Engineer: The target is a glycosyltransferase 2-like domain-containing protein from Halobacteria: MVTDGADGPVSVVVPYSQRYTPAEMLEEAKATVAAQSVPTELIVVDDVDTGPADARNAGLDRAQHRYVAFLDADDLWEPDKLERQLERMAETGAGLCLAGDPMSIDEFVYEAFVGDLDEVTSAILVDTDRVGVRFESELRRGEDTLYVLEAATEAGVCLCPDLFTRRHHDQSMMASGMPVDEYLEQAKRFGYLVDQRVPAAHPYTDIYYVQLFTTVGRAYHREGEFDRAVAYFARALRIAPHPSTALALGRALLARVMP

The starting nanobody, numbered sequentially, is: EVQLVESGGGLVQPGGSLRLSCAASGFNLGYYGMSWVRQAPGKGLEWIGRIYGRGSTYYNPSLKSLVTISRDNSKNTLYLQMNSLRAEDTATYYCATKQEDAFLDGKVDYWGQGTTVTVSS

Here is the predicted structure of the unmutated complex.
């Protein structure tokens, strides 16, 4: 006997703030939900102003169906998105589905934590009978990535190839560049939470921090803050020596003394 | 600064083989996914394939039998091996990677300048 699953319905959570997204974009996103080839319950969360994690969690609390998807108000779905994902989940037995190339759980953990996995929120379809994970409200960055890491390790993950989520346009809010110190603080918080909650990610911790300190070093170098750039490149080298990092350190040292 | 520099292009006879290189600097190539993309004259971009950070490779199905992506982490270099080249493979070939940028609150695409392959008798 087939239960809520392969044919829907799916609860679709759309966090919305008119502060960041014009109402016209929301109406287009809603239209792509209504056009899905499986039945949907639309849940627009516009009454939570404490951040996207809290809004998504409120949507989880309001969802009436086992399968829950998330759609950002500035993204658009193809008409068969949910149907294809439900079929993939049925085939694989996974409790989480995303867009992307098929990969093992070990590859997924790497790609989510230190690799190329990005822009995941509007690709999430989750089986809430199997996944009890919630979005972390203390993160201003990477809350969706932490969510999928936890969900995948709890209930398995499948990736649906050739599935696209269209952004409305390049105006998706890069709410301004985050100051480098704030970026670093948030990235350390994310790394700490992954370390505490996702044991499968432990082998990649050094890679994460080498990447982080290299990124921060490059940011300070670009700002002309060469003393700071040197400090962070040196930190990265202490974790994992590498010729490209040593070269970056040397360039920052040279720039510091040759204005 | 993240930089990618492709090399190894040139004139090749039909049926020939060629190996392109992409030298990476400013980051450890072995930690990141890397892609090859090409653009034939007057055409749009065509994705060739990708090597993920853990070494798994994925290819455009139409090119899978003709190309192989590899890397040498000790040289910080990505490779594209192409075999049985045809006139339609004439294009500029690019390597690319996506990396976090602290100022942009997201990932940024980095591309090389490209290397041109001409397949002609």

Analyst: All structures and binding effects here are computed predictions, not measurements.

Engineer: What does Y31Q/Y58N/L104N do? Binder Tyr31 lies against target Ile207, Val210 and Gln211, Tyr58 meets target Asp101 and Pro102, and Leu104 grazes target Met174 and Gly177.

Analyst: The design is predicted to bind far worse, with no reliable pose. Losing the aromatic surfaces may be responsible, but the mutations cannot be separated.

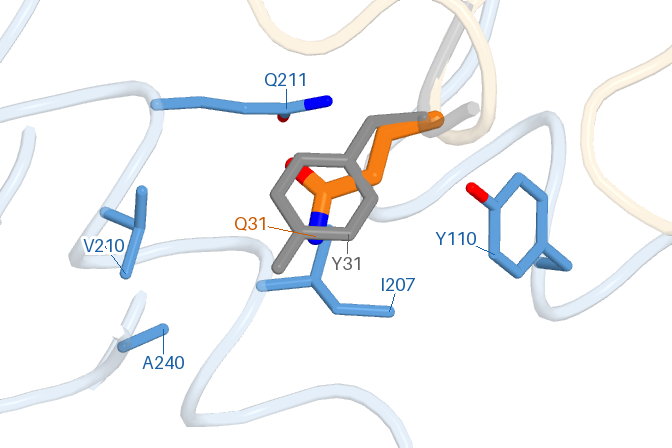
Y31Q overlaid on the template's pose near target Tyr110, Ile207 and Gln211, with the old side chain gray, the new one orange and target residues blue. Here and below, any dashes link polar atoms that lie close in one sampled model; a bond that most other predictions lack is treated as absent in the text.

Engineer: And F27A/D101N? Binder Phe27 hydrogen-bonds through its backbone to target Ser244, and binder Asp101 forms a salt bridge with target Arg222.

Analyst: This is a much poorer predicted binder. Its placement is uncertain, though removing the charge opposite Arg222 is a plausible cost.

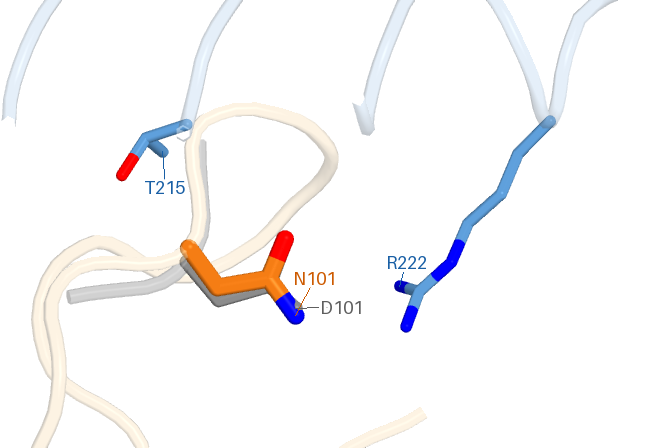
D101N beside target Thr215 and Arg222.

Engineer: F27T/Y31G changes both aromatics, by target Ser244 and Ile207 respectively. What happens?

Analyst: The pair is predicted to be strongly deleterious, leaving no dependable contacts to inspect. The rings may support both packing and the shape of CDR1.

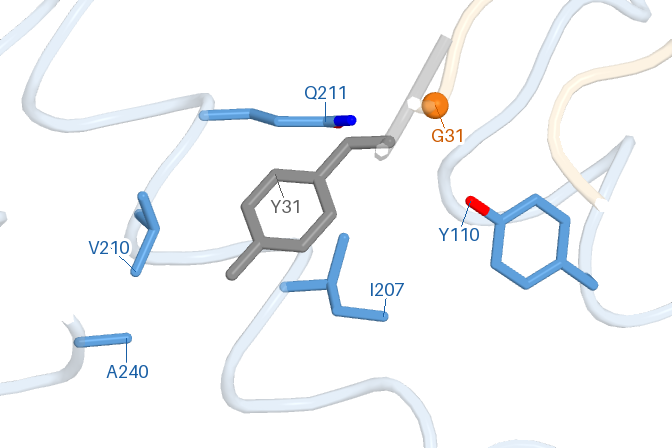
Y31G beside target Tyr110, Ile207, Val210 and Gln211.

Engineer: What about E100A/F103G in CDR3? Binder Glu100 pairs with target Arg141, while Phe103 rests against target Val180, Ala219, Arg222 and Glu223.

Analyst: The modelled interface deteriorates sharply, and no clear pose emerges. Giving up a charge and a broad packing surface together probably costs too much.

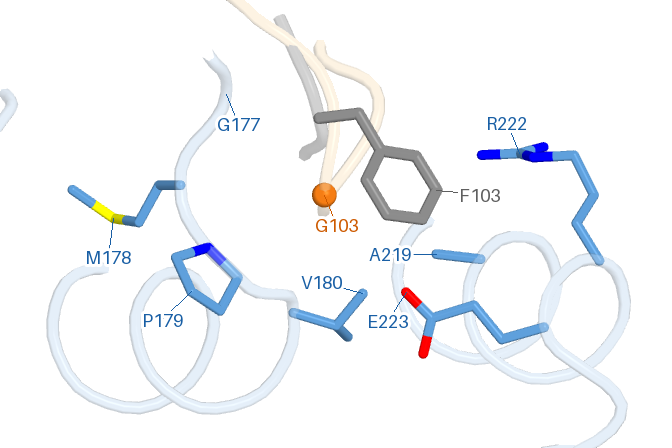
F103G among target Val180, Ala219, Arg222 and Glu223.

Engineer: How does L104R/D105G fare? Binder Leu104 only brushes the target, and Asp105 forms a salt bridge with target Arg141.

Analyst: It is predicted to bind far better and becomes the template. Arg104 makes little contact, while the Gly105 backbone hydrogen-bonds to Arg141. Binder Lys98 gains a salt bridge to target Asp118, and the backbones of binder Glu100 and Ala102 bond to target Thr215, although Phe103 loses its bond to target Gly177. Glycine may let CDR3 resettle, but neither mutation is tested alone.

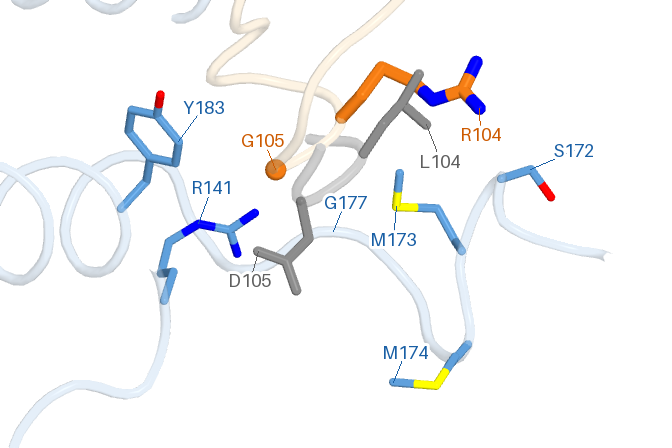
L104R/D105G near target Arg141, Met174 and Gly177.

Engineer: What of Y32R/G33T/F103T? Binder Tyr32 leans on target Gln211, Gly33 skims target Asp116, and Phe103 covers target Ala219, Arg222 and Glu223.

Analyst: The modelled interface improves, and these mutations join the template. Arg32 forms a salt bridge with Asp116 and hydrogen-bonds to Gln211 and the target's Val114 backbone. Thr33 bonds to target Glu111, while Thr103 touches Ala219 and bonds to Arg222. Polar side chains seem to suit these charged patches, though the credit belongs to the set.

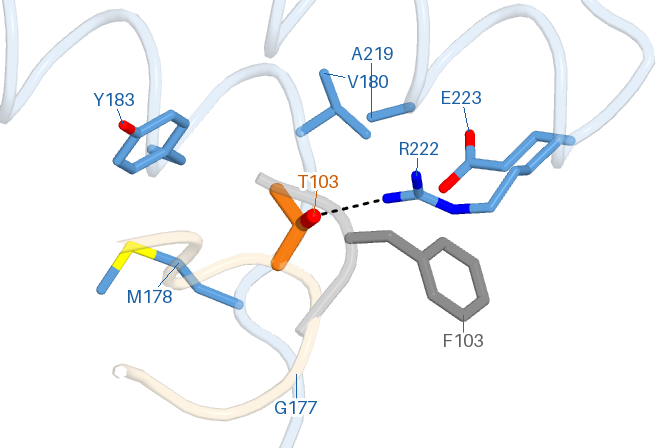
F103T beside target Ala219, Arg222 and Glu223.

Engineer: And Q99I/E100R/R104G? Binder Gln99 has no lasting contact, Glu100 pairs with target Arg141, and Arg104 grazes target Gly177.

Analyst: That combination is predicted to be strongly deleterious. Arg100 reaches target Asp118 but sits close to Arg141, so repulsion between positive charges is a likely contributor. Ile99 scarcely meets target Arg218, and Gly104 makes no steady contact.

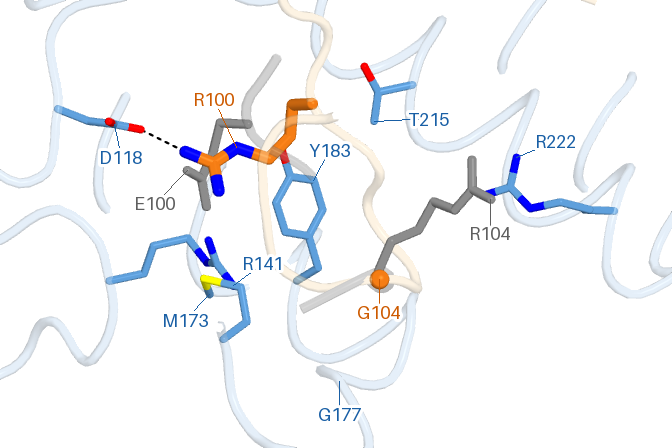
E100R/R104G near target Asp118, Arg141 and Gly177.

Engineer: What follows from Y52S/A102G? Binder Tyr52 contacts target Asp101, Met103 and Glu111. Ala102 touches target Tyr183 and shares a backbone hydrogen bond with target Met178.

Analyst: The change is predicted to be neutral, so the template stays. Gly102 keeps the backbone bond, but Ser52 makes little contact, and neighbouring hydrogen bonds to target Glu107 and Glu111 disappear. New packing elsewhere, including binder Tyr31 against target Val210, may compensate.

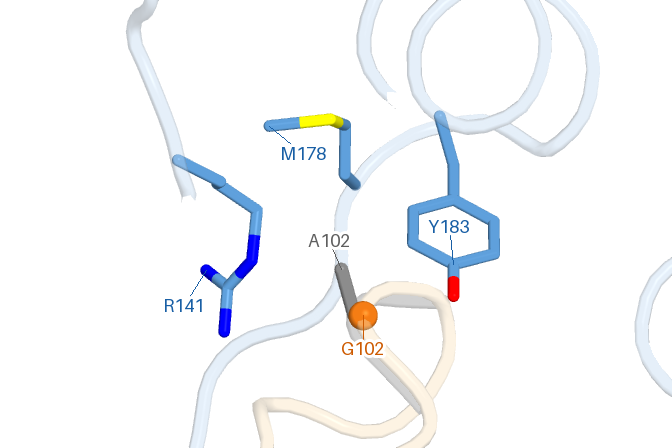
A102G beside target Arg141, Met178 and Tyr183.

Engineer: How about Y52F/G53E/Y58F? Both binder tyrosines touch target Asp101, and the Gly53 backbone bonds to target Glu111.

Analyst: It is a far poorer predicted binder, without a trustworthy pose. Glutamate may crowd the site and repel Glu111, while phenylalanine lacks the hydroxyl that Tyr52 can offer target Asp101.

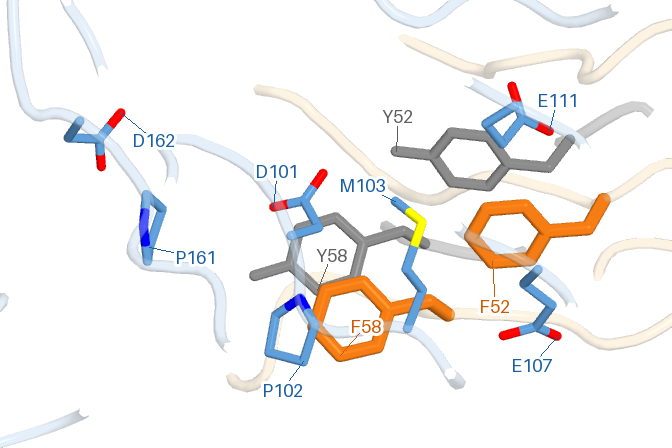
Y52F/Y58F near target Asp101, Met103 and Glu111.

Engineer: And Y58R/A102V/T103Y? Binder Tyr58 rests on target Asp101, Ala102 on target Tyr183, and Thr103 meets target Ala219 and Arg222.

Analyst: Predicted binding is about the same, and the template is kept. Arg58 forms a salt bridge with target Asp101, Val102 and Tyr103 both reach target Val180, and Tyr103 bonds to target Glu223. Lost salt bridges, from binder Glu1 to target Arg222 and binder Lys98 to target Asp118, may offset those gains.

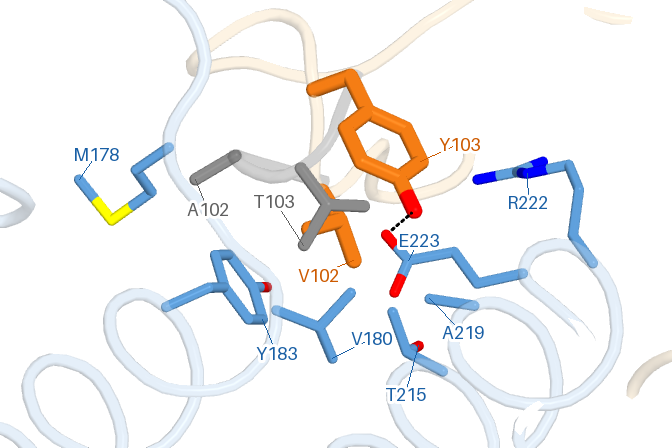
A102V/T103Y among target Val180, Tyr183, Ala219 and Glu223.

Engineer: What does G30Y/T33S/R54K give? Binder Gly30 brushes target Tyr110, Thr33 bonds to target Glu111, and Arg54 contacts target Tyr110 and Tyr204.

Analyst: This design is predicted to bind worse. Tyr30 engages target His242, Ser33 switches to target Asp116, and Lys54 keeps the arginine's partners. Binder Glu1 loses its salt bridge, but the contacts do not clearly explain the decline.

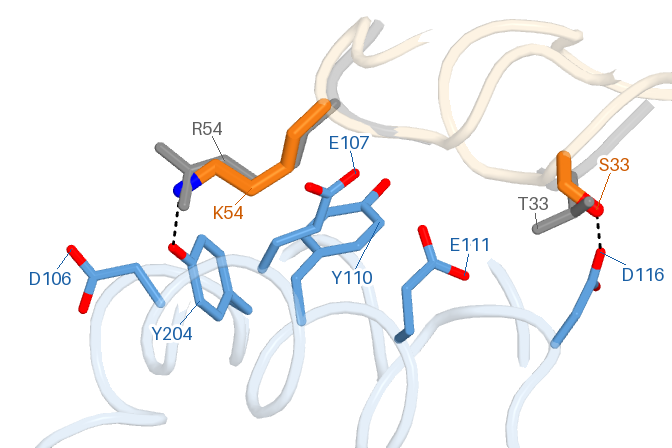
T33S/R54K near target Tyr110, Glu111, Asp116 and Tyr204.

Engineer: What about Y58H/K98W/G105T? Binder Tyr58 touches target Asp101, Lys98 pairs with target Asp118, and Gly105 skims target Arg141, Ser176 and Gly177.

Analyst: The modelled interface deteriorates greatly, and the binder has no settled position. Tryptophan cannot make the salt bridge, and threonine may restrict a loop shape that glycine allows.

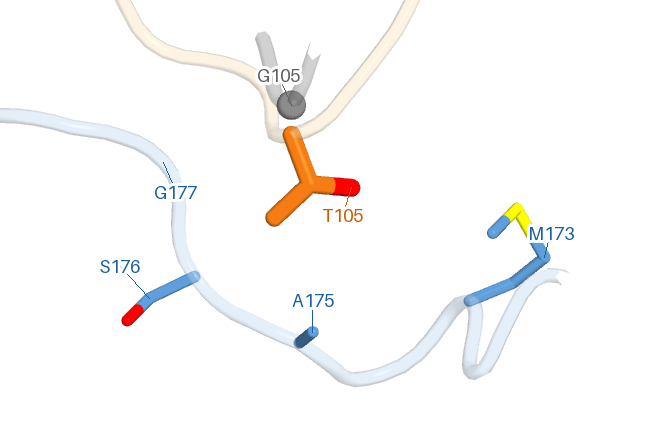
G105T beside target Met173, Ser176 and Gly177.

Engineer: And G53Y/K107G? Binder Gly53 bonds to target Glu111, and Lys107 to the backbone of target Leu117.

Analyst: These are predicted to be highly deleterious together. With no reliable pose, crowding at binder position 53 and loss of the lysine's bond are only possibilities.

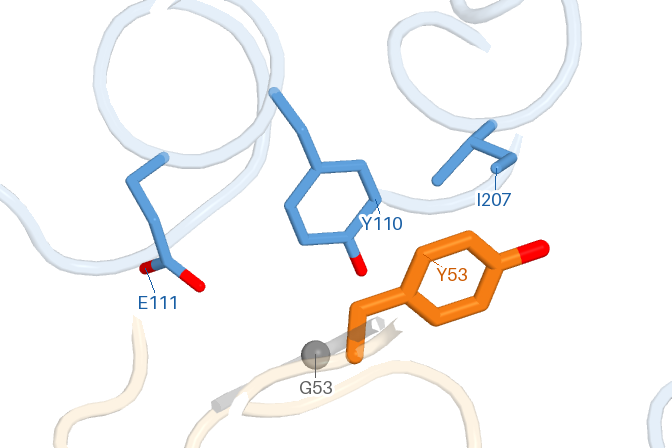
G53Y near target Tyr110, Glu111 and Ile207.

Engineer: How does G53R/R54Y do? Binder Gly53 sits at target Glu111, while Arg54 lies against target Tyr110 and bonds to target Tyr204.

Analyst: It is predicted to bind much worse, and its pose is uncertain. Acidic, aromatic and basic replacements for Gly53 all accompany large losses, suggesting a lack of room, although each comes with other mutations.

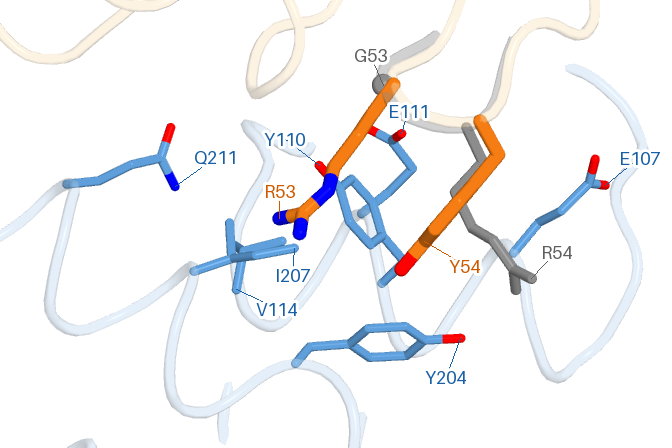
G53R/R54Y overlaid on the template's pose near target Tyr110, Glu111 and Tyr204.

Engineer: What of S56V/D101E/G106A? Binder Ser56 bonds to target Glu107, binder Asp101 pairs with target Arg222, and Gly106 grazes target Arg141.

Analyst: The result is a much poorer predicted binder that cannot be placed reliably. Valine lacks serine's hydroxyl, and the longer acid or added methyl group may disturb CDR3.

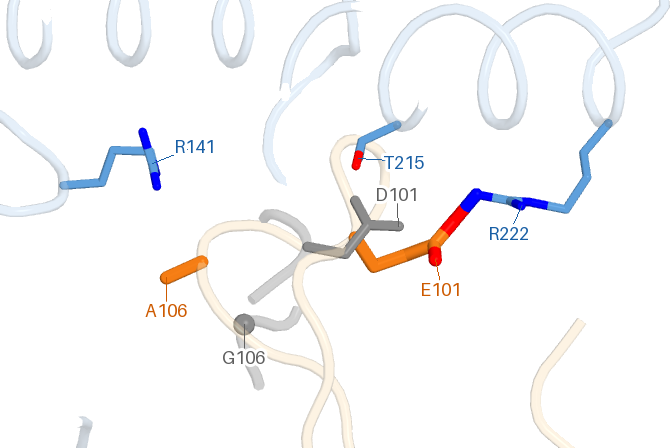
D101E/G106A near target Arg141, Thr215 and Arg222.

Engineer: Which design ranks highest overall?

Analyst: The one carrying Y32R/G33T/F103T/L104R/D105G, which has a confidently modelled interface and is predicted to bind far better than the start: EVQLVESGGGLVQPGGSLRLSCAASGFNLGYRTMSWVRQAPGKGLEWIGRIYGRGSTYYNPSLKSLVTISRDNSKNTLYLQMNSLRAEDTATYYCATKQEDATRGGKVDYWGQGTTVTVSS

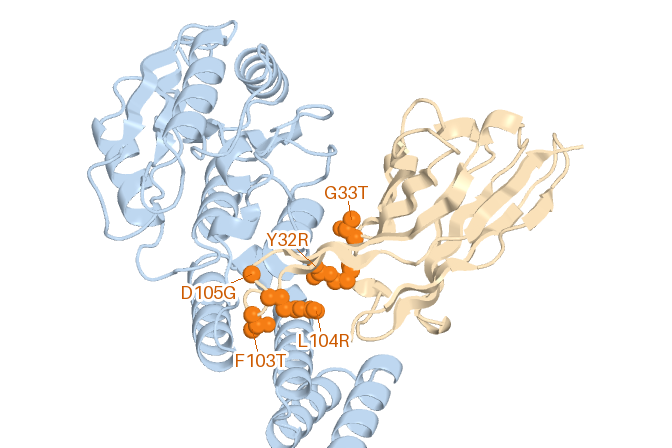
The whole final complex, with the target pale blue, the binder pale orange and side chains that differ from the start as orange spheres.

Engineer: What does this target want from a binder?

Analyst: In CDR1, the predictions favor an aromatic at 31 against target Ile207 and Gln211, arginine at 32 for target Asp116, and threonine at 33 for target Glu111. In CDR2, they favor glycine at 53, arginine at 54 against target Tyr110, and a hydroxyl at 56 for target Glu107.

In CDR3, they favor complementary charges, with binder Lys98, Glu100 and Asp101 facing target Asp118, Arg141 and Arg222 respectively. These go with glycine at 105 and a side chain at 103 that reaches target Ala219 and Arg222. Binder positions 52, 58, 102 and 103 tolerate some variation.

Since the mutations come in groups, each preference is an inference. The predictions argue against enlarging binder Gly53, stripping the rings from Phe27 and Tyr31, removing the charges at 98, 100 and 101, or putting a positive residue at 100 beside target Arg141.